# Reading an antibody interface on a Tse2-type toxin domain

The target is the Tse2 ADP-ribosyltransferase toxin domain-containing protein from *Thelephora terrestris*.

Target sequence: MFPRSLSSKALRPLLGRHTVIPYDIFRIQLGPQVTLRDFQVQKRLGRRAYDLHVGPGGMVQPSVGDKFQGPNGCSVRPKGLNLDEIVDNFRGSNILIYRLGEGIQLPEDLVLLHEHTDHHALQCAVPMTLESLNQKLTDLFATQAECMSREDYFARYGSV

Starting antibody Fv, heavy and light chains: VH: EVQLVESGAEVKKPGSSVKVSCKASGGSFSSYPFSWVRQAPGQGLEWMGGIFPLAGIINYAQKFQGRVTITADRSTSTVYMELSGLRSEDTAVYYCARGGWGPPNFYLALWGRGTLVTVSS VL: QSVLTQPPSASGTPGQRVTISCSGSSSVSSLIYVYWYQQLPGTAPKLLIYRNNERPSGVPDRFSGSKSGTSASLAISGLRSEDEADYYCATTDSSGSTSVFGGGTKLTVL

Backbone model:
């Protein structure tokens, strides 16, 4: 669980927008299904962390423009010390670490945003339901990513 | 070198069950997906099902749903396939295959030698 | 359900180029990745092409793969007698949950 509180007076510019994976990116999660957390549901549970806002009709909207407007998708990171720390400290047994390799063409209805620091998000590129977005991301990882254990991640990709 | 060593040939009667083992040597076991593929005499390859031990994912081809059970034992690095309710058309070579780097049922980079199962009365 | 169709046979003469097609059924909107396997007589299958057009180490560069939409092709240039084998295409469903093989193509080198 990675809190993403970025509210401020001035919005920061996005650092990139990609339809082809620009370098290896990684996702850590506790099971093979992507289940993104809606702001209103998390707020009702008394939790600060969330992944996106679900709007009218159960729809998630793509981010538009060149500014980061808060969490709106599936958090991912490239190789580096931040990723290593997250993998090492992620709570739970049997975590899954997915790698989407450089050069993978994203489906036309998904986009990768480089939001701030080394943080990236896979987002919808067109409006869709949360259920559809979760399934598309699950399918992306299931068909195009490597999947490894914490131990295998450090043996191959660790930055020490 | 990584190898897949399958259990030996079996002769079975109709209506019985067979359980074939596949021991993987070398490398990490849980981070690799495994599949069972069969080939009847003179016929093509037929995917039966697969297991990805790391994620606890097991999937079966619809044709075999209800008759096939695939399991894994991480402590012995062994995958098993059990096929029940055997019929003569189940006579085939049964291959264990391991995926390469990637998600479950992604591709089959390493193959065992195959195990002949003969079903005859 | 995903069904992959291959011609049951193909032939060529030494030195020539042969192609083997693999077509998804109307229930398959697109193929993400196609894999090719070579099975020499009396042996287990061997991975020949992965991810549409990539060759594993040890596979000669006269073997090549391509994909367009719901169709894929294996090409063998400089055909040799040792290429006489069965060739299978394969893919997974859109969720990555199940796999399917094509029916296979018996290649004869005349």
């Amino acid at each position: 669980m990675f809190p993403r509180s970025l509210s401020s007076k001035a919005l920061r510019p996005l650092l990139g927008r990609h339809t082809v994976i620009p370098y290896d990116i990684f996702r850590i999660q506790l099971g093979p299904q992507v289940t993104l957390r809606d702001f209103q549901v998390q707020k009702r549970l008394g939790r600060r962390a969330y992944d996106l806002h679900v709007g009218p009709g159960g729809m998630v909207q793509p981010s538009v423009g060149d500014k980061f407007q808060g969490p709106n998708g599936c958090s991912v990171r490239p190789k580096g010390l931040n990723l290593d720390e997250i993998v090492d400290n992620f709570r739970g047994s049997n975590i899954l670490i997915y790698r989407l390799g450089e050069g993978i063409q994203l489906p036309e209805d998904l986009v990768l945003l480089h939001e701030h620091t080394d943080h990236h998000a896979l987002q919808c590129a067109v409006p869709m339901t949360l259920e559809s977005l979760n399934q598309k991301l699950t399918d992306l990882f299931a068909t195009q990513a490597e999947c490894m254990s914490r131990e295998d991640y450090f043996a191959r990709y660790g930055s020490v | 070198e990584v190898q897949l060593v399958e259990s030996g040939a079996e002769v079975k009667k109709p209506g019985s069950s067979v359980k074939v083992s596949c021991k993987a040597s070398g490398g990490s076991f849980s981070s690799y997906p495994f599949s069972w593929v069969r080939q009847a005499p003179g016929q093509g390859l037929e995917w039966m099902g697969g297991i990805f031990p790391l994620a606890g994912i097991i999937n079966y081809a619809q044709k075999f749903q209800g008759r096939v059970t695939i399991t894994a034992d991480r402590s012995t690095s062994t995958v098993y396939m059990e096929l029940s309710g055997l019929r003569s058309e189940d006579t085939a070579v049964y291959y264990c295959a391991r995926g390469g780097w990637g998600p479950p049922n992604f591709y089959l980079a390493l193959w065992g030698r195959g195990t002949l199962v003969t079903v005859s009365s | 359900q995903s069904v992959l169709t291959q011609p049951p046979s193909a032939s060529g003469t030494p030195g020539q180029r042969v192609t083997i097609s693999c077509s998804g059924s109307s229930s398959v909107s697109s193929l993400i990745y196609v894999y090719w396997y070579q099975q020499l007589p009396g042996t287990a299958p061997k991975l020949l092409i992965y991810r549409n057009n990539e060759r594993p180490s040890g596979v000669p560069d006269r073997f090549s793969g391509s994909k367009s939409g719901t169709s894929a092709s294996l090409a063998i240039s400089g055909l040799r007698s040792e290429d006489e084998a069965d060739y299978y295409c394969a893919t997974t469903d859109s969720s990555g949950s199940t796999s399917v093989f094509g029916g296979g193509t018996k290649l004869t080198v005349l």

Every structure and every outcome described here was computed, not measured in a laboratory. Residues are numbered sequentially along each chain shown.

## The middle of heavy CDR-H3

Trial 1 made the substitution W to N at position 101 of the heavy chain, in CDR-H3. It was predicted to be strongly harmful, and the working design kept its tryptophan. In that design, heavy W101 lay against E146, on a strand of the target. The model could not place the asparagine variant reliably, so its new contacts are unknown. A likely reason for the loss is size: asparagine is much smaller than tryptophan and has no aromatic ring to cover the target's surface.

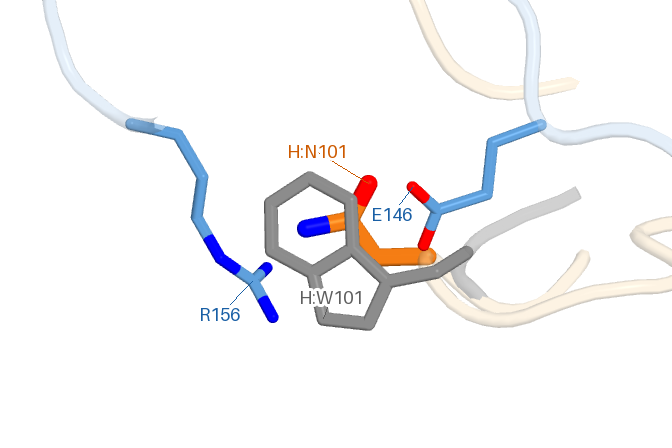
Heavy W101N, with the old side chain in gray, the new one in orange and target residues E146 and R156 in blue, the variant laid onto the earlier pose. In every panel, a dashed line is a polar contact in that particular model; the text counts only contacts that most of the models share.

Trial 2 moved one residue along the same loop, with G to L at position 102 of the heavy chain. The result was a large predicted loss, so glycine stayed. Heavy G102 had only grazed the target's A145, E146 and C147, but it sat close to all three. No dependable pose emerged for the leucine. The inference is one of bulk: a residue with no side chain fits where the loop runs near the target, and leucine probably asks for space that isn't there.

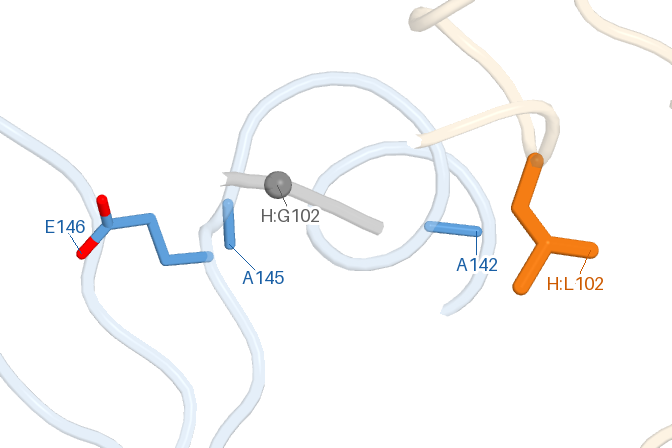
Heavy G102L beside target residues A142, A145 and E146, the variant laid onto the earlier pose.

## Light-chain loops near the target's helix

Trial 3 turned to the light chain, with Y to F at position 33 in CDR-L1. Predicted binding was far weaker, and the tyrosine was retained. Light Y33 had both packed against Q144, on a helix of the target, and formed a hydrogen bond with it. Phenylalanine keeps the ring but lacks the hydroxyl group, so it cannot make the side-chain hydrogen bond that tyrosine can. That may have contributed to the loss, but the variant had no trustworthy pose to confirm it.

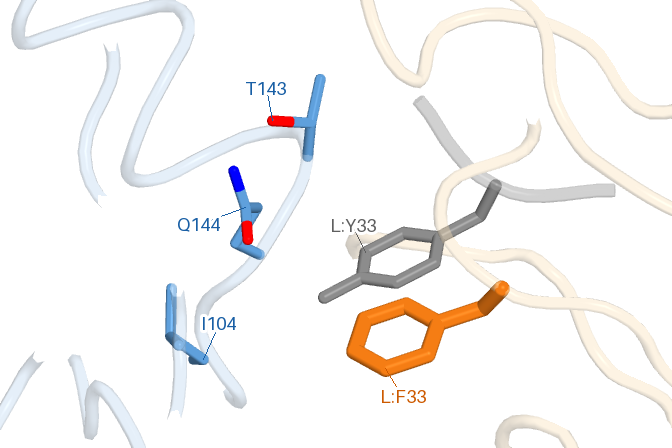
Light Y33F with target residues I104, T143 and Q144.

Trial 4 introduced D in place of G at position 96 of the light chain, in CDR-L3. This too was a large predicted loss, and the working design did not change. Light G96 had made only slight contact with the target's T143. Aspartate brings both a side chain and a negative charge to a place previously occupied by neither, and one or both may have been unwelcome. Since the model found no settled position for the variant, the two effects cannot be separated.

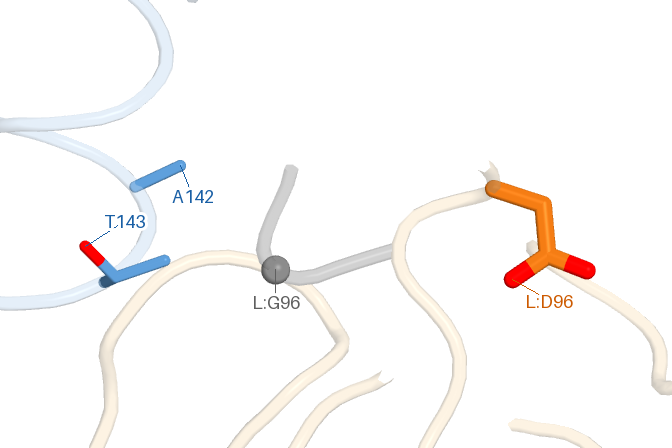
Light G96D with target residues A142 and T143, the variant laid onto the earlier pose.

## Between CDR-H3 and CDR-H1

Trial 5 returned to heavy CDR-H3 with the substitution P to L at position 104. It was predicted to be strongly harmful, so the proline remained. At this stage heavy P104 made just a light touch on the target's A142, which gives little hint of why the change should cost so much. The leucine variant had no reliable pose either. The contacts leave this result unexplained.

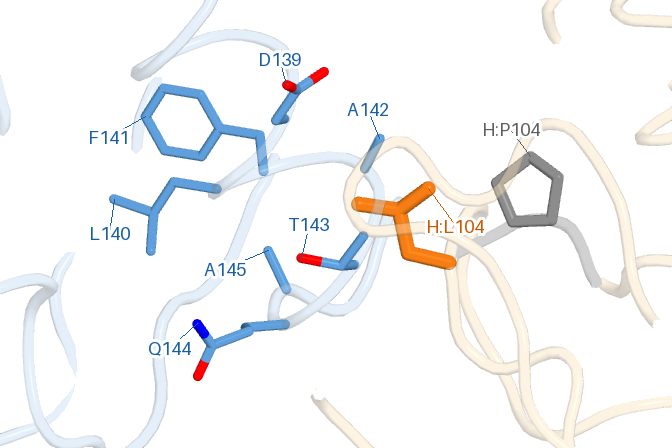
Heavy P104L with target residues D139 to A145, the variant laid onto the earlier pose.

Trial 6 tested S to F at position 28 of the heavy chain, in CDR-H1. Predicted binding fell by a wide margin, and serine was kept. Heavy S28 had been at the fringe of the interface, in slight contact with D152 on a target helix. Phenylalanine is much larger and is nonpolar, a doubtful neighbor for an acidic residue. That mismatch is a plausible cause, though the model offered no confident placement in which to see it.

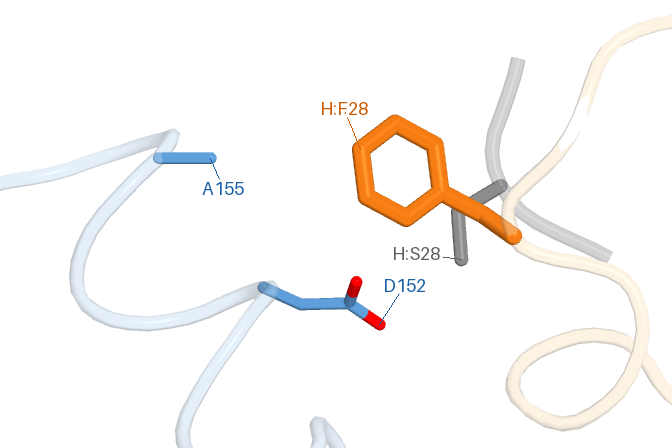
Heavy S28F with target residues D152 and A155.

Trial 7 replaced F with H at position 106 of the heavy chain, in CDR-H3. This brought a clear predicted gain, and H106 was carried forward into the working design. Heavy F106 had made no steady contact with the target. The histidine side chain packed against T143 and formed a hydrogen bond to that residue's backbone. A reasonable inference is that a polar ring could use a polar partner that phenylalanine could not.

Other contacts shifted as well. Heavy S31 now packed against M148 and hydrogen-bonded to the backbone of S149, while heavy G102 gained a backbone-to-backbone hydrogen bond with C147. Heavy P103 lost its packing on T143.

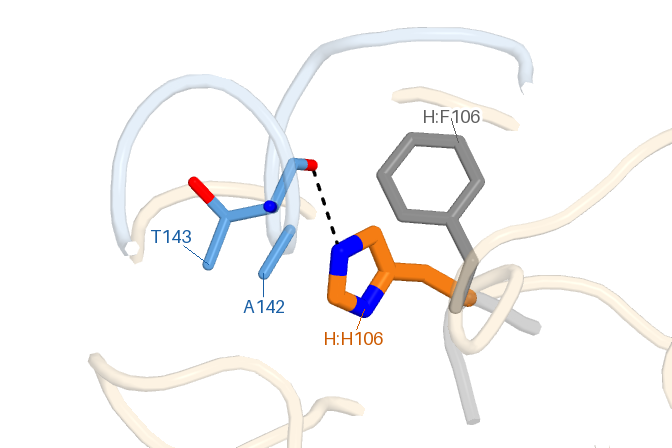
Heavy F106H with target residues A142 and T143.

## Light CDR-L2 and heavy CDR-H2

Trial 8, now built on the design carrying H106, changed R to N at position 51 of the light chain, in CDR-L2. A large predicted loss followed, and arginine stayed in place. Light R51 had only brushed against the target's Q144. Asparagine is shorter and carries no charge, but so slight a contact does not account for so large a drop, and the variant's own pose was too uncertain to help.

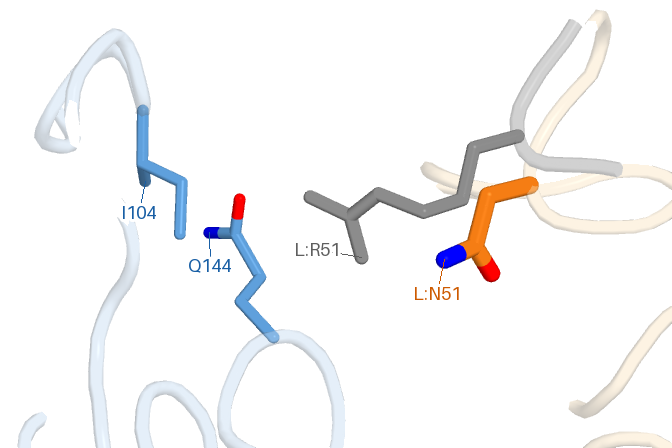
Light R51N with target residues I104 and Q144.

Trial 9 placed R where L had been at position 54 of the heavy chain, in CDR-H2. The substitution was predicted to be strongly harmful, leaving the working design as it was. Heavy L54 had nestled among the target's L96, M148 and S149, a largely nonpolar setting. Arginine is longer and positively charged, and burying that charge beside leucine and methionine would probably be costly. No dependable pose was found for it.

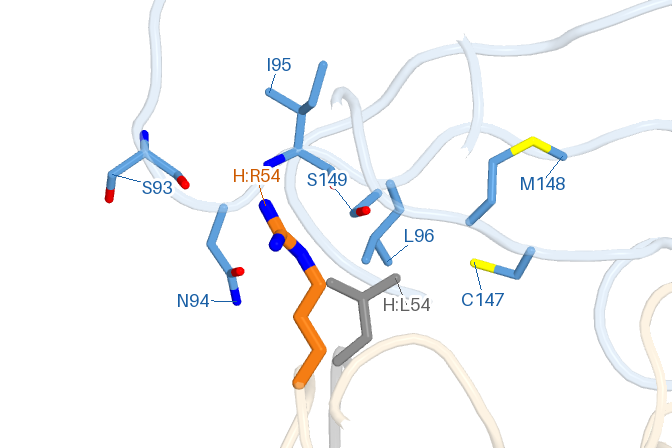
Heavy L54R with target residues S93 to L96 and C147 to S149, the variant laid onto the earlier pose.

## Back and forth between CDR-H3 and CDR-H2

Trial 10 exchanged P for G at position 103 of the heavy chain, in CDR-H3. Predicted binding was clearly stronger, and G103 joined H106 in the working design. The contacts alone would not have suggested this. Heavy P103 had packed against the target's Y98, A142 and C147, whereas G103 made only slight contact with A145. Elsewhere, heavy S31 gave up its packing on M148 and its hydrogen bond to the backbone of S149, and heavy A55 no longer packed firmly against L96. The gain is therefore unexplained by the listed contacts.

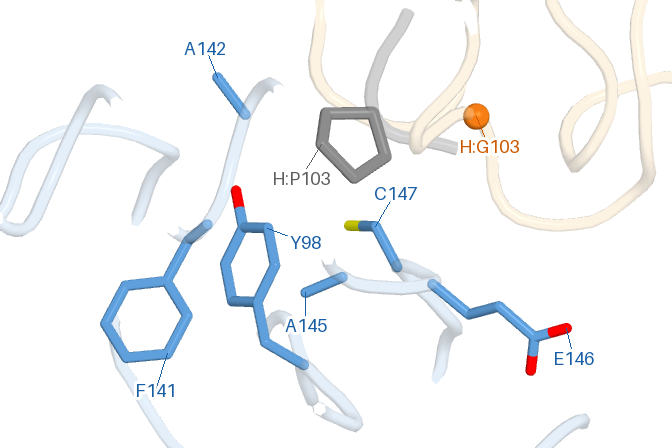
Heavy P103G with target residues Y98, F141, A142 and A145 to C147.

Trial 11 revisited position 54 of the heavy chain, this time with L to F. It produced a large predicted loss, and leucine held its place. In the current working design, heavy L54 packed against L96, C147, M148 and S149 of the target. Phenylalanine is nonpolar too, so polarity is not the problem here. Its larger, flat ring may simply not fit the space that leucine fills, although the model gave no confident view of the variant.

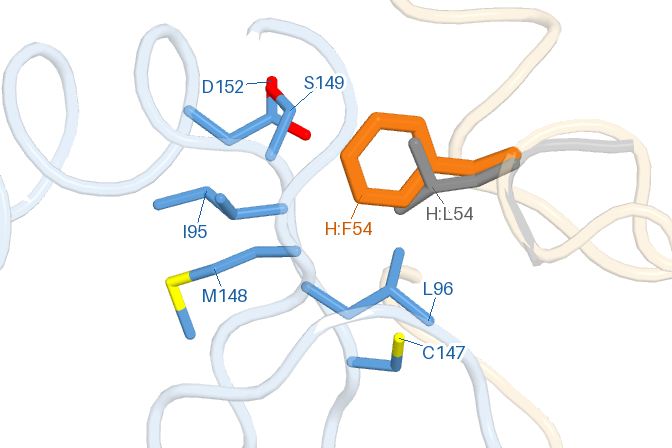
Heavy L54F with target residues I95, L96, C147 to S149 and D152, the variant laid onto the earlier pose.

Trial 12 examined the neighboring residue, with A to G at position 55 of the heavy chain. Predicted binding became far weaker, so alanine was kept. Heavy A55 had made slight contact with the target's P32 and L96, and G55 kept only the one with L96. Across the interface, light Y33 also lost its packing on Q144. Removing a methyl group takes away a little nonpolar surface, but that seems too small to explain the whole loss.

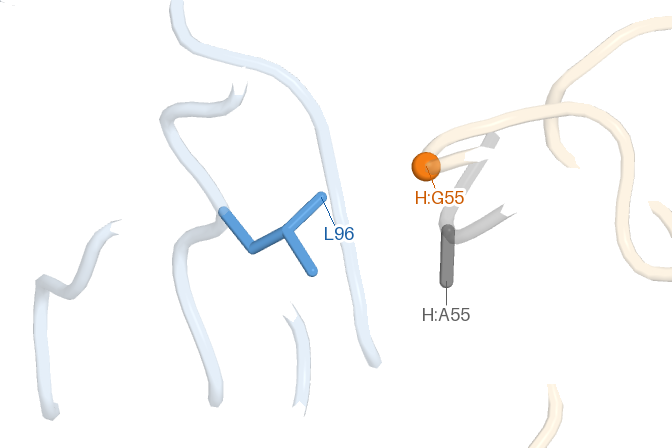
Heavy A55G with target residue L96.

Trial 13 changed G to P at position 102 of the heavy chain. The prediction was again a large loss, and glycine remained. By now heavy G102 held a backbone-to-backbone hydrogen bond with C147, on a strand of the target. The proline variant could not be placed with confidence. As with leucine at this position, the likeliest explanation is added bulk where the two backbones come close together.

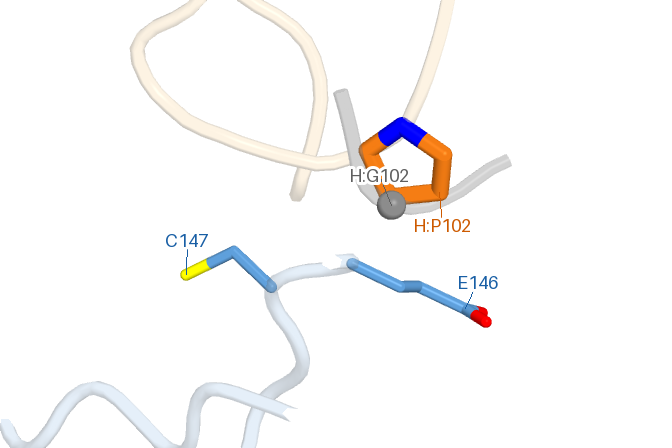
Heavy G102P with target residues E146 and C147.

Trial 14 tried M for L at position 54 of the heavy chain. Although the two side chains are similar in character, the substitution was predicted to be strongly harmful and was not adopted. Here the contacts can be compared directly: M54 still packed against the target's C147, M148 and S149, but the contact with L96 was gone. Methionine is nonpolar but unbranched, so the inference is that leucine's shape matters at this position as well as its greasiness.

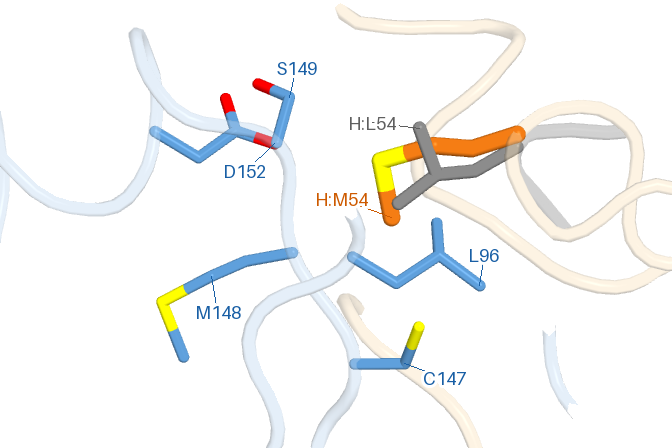
Heavy L54M with target residues L96, C147 to S149 and D152.

## The acidic edge and the tyrosine contact

Trial 15 put E in place of W at position 101 of the heavy chain. It gave a plain predicted loss, and tryptophan stayed. In the working design, heavy W101 had spread across the target's E146, M148, D152 and R156. The glutamate instead sat close to D152, which carries the same negative charge, and repulsion between them probably contributed. Light Y33 also lost both its packing and its hydrogen bond to Q144, so the damage was not confined to the substituted residue.

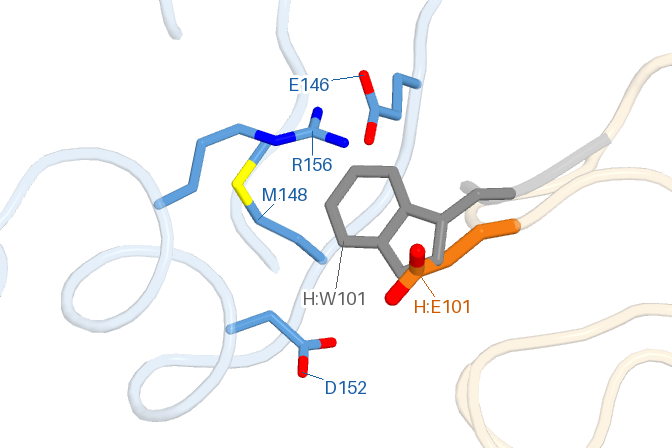
Heavy W101E with target residues E146, M148, D152 and R156.

Trial 16 replaced S with G at position 31 of the heavy chain, in CDR-H1. It was predicted to be essentially harmless, neither improving nor weakening binding appreciably, and the working design kept its serine. Heavy S31 had formed a hydrogen bond with the target's D152, and G31 made no steady contact at all. The inference is that this polar contact contributes little to predicted binding in this design.

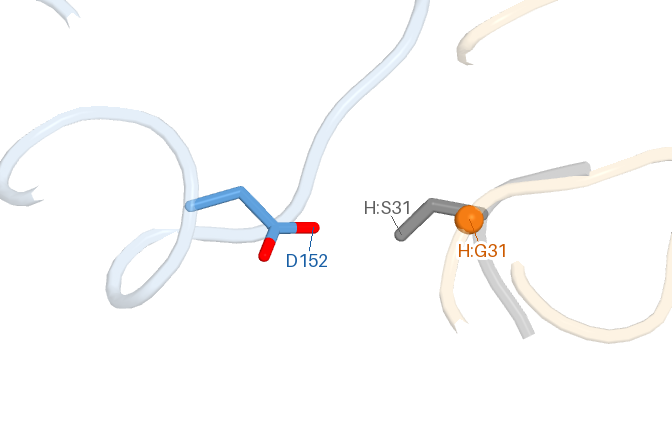
Heavy S31G with target residue D152.

Trial 17 repeated the substitution Y to F at position 33 of the light chain, now with H106 and G103 present in the heavy chain. Predicted binding was about the same as that of the working design, which was left unaltered. The hydrogen bond to the target's Q144 disappeared, but the packing on it remained. In this setting the ring appears to matter more than the hydroxyl. Why the same change had cost so much in the starting design is not settled by the contacts.

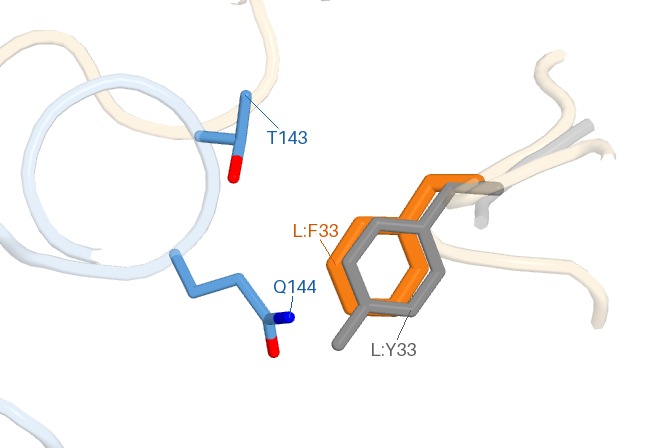
Light Y33F with target residues T143 and Q144.

## The finished design

The best design carried two substitutions, F to H at position 106 and P to G at position 103, both in heavy CDR-H3. Its predicted binding was far stronger than that of the starting design.

Final design, heavy and light chains: VH: EVQLVESGAEVKKPGSSVKVSCKASGGSFSSYPFSWVRQAPGQGLEWMGGIFPLAGIINYAQKFQGRVTITADRSTSTVYMELSGLRSEDTAVYYCARGGWGGPNHYLALWGRGTLVTVSS VL: QSVLTQPPSASGTPGQRVTISCSGSSSVSSLIYVYWYQQLPGTAPKLLIYRNNERPSGVPDRFSGSKSGTSASLAISGLRSEDEADYYCATTDSSGSTSVFGGGTKLTVL

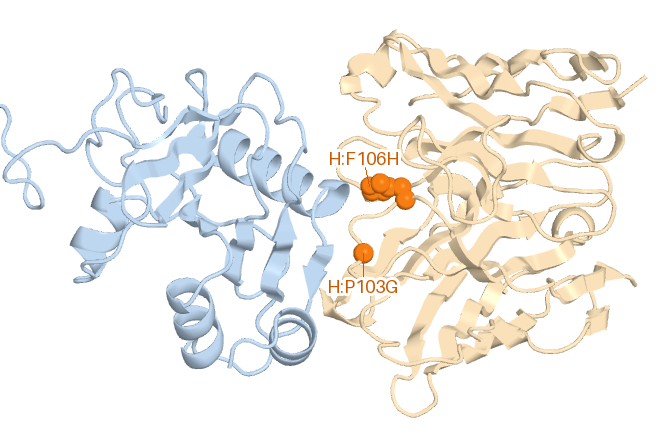
The whole final complex, with the target in pale blue, the binder in pale orange and the side chains that differ from the start shown as orange spheres.

## What this target wants from a binder

The predictions favor a nonpolar contact from heavy CDR-H2 and a closely fitted CDR-H3. At heavy position 54, leucine should be kept: arginine, phenylalanine and methionine were all predicted to be far worse, so being nonpolar is not enough. Its neighbor A55 also appears worth keeping, though its contacts are slight. Heavy F52, against C147, and I57, against P32, complete this patch in the final model, but neither was tested.

In CDR-H3, the predictions favor a broad aromatic residue at position 101, where a small polar residue and an acidic one both lost out. Negative charge near D152 is best avoided. Position 102 favors glycine, since both bulkier replacements failed there. Histidine at 106 suits the backbone of T143, and glycine at 103 helped for reasons the contacts do not show. Proline at 104 packs against T143, Q144 and A145 in the final model, and leucine there was predicted to be harmful in the starting design.

On the light chain, an aromatic ring at position 33 suits Q144. Its hydroxyl seems dispensable in the final design, but perhaps not in every version of the interface. Light G96 and R51 are best left alone, as is heavy S28, although each was tested only once. Heavy S31 appears free to change, at least to glycine.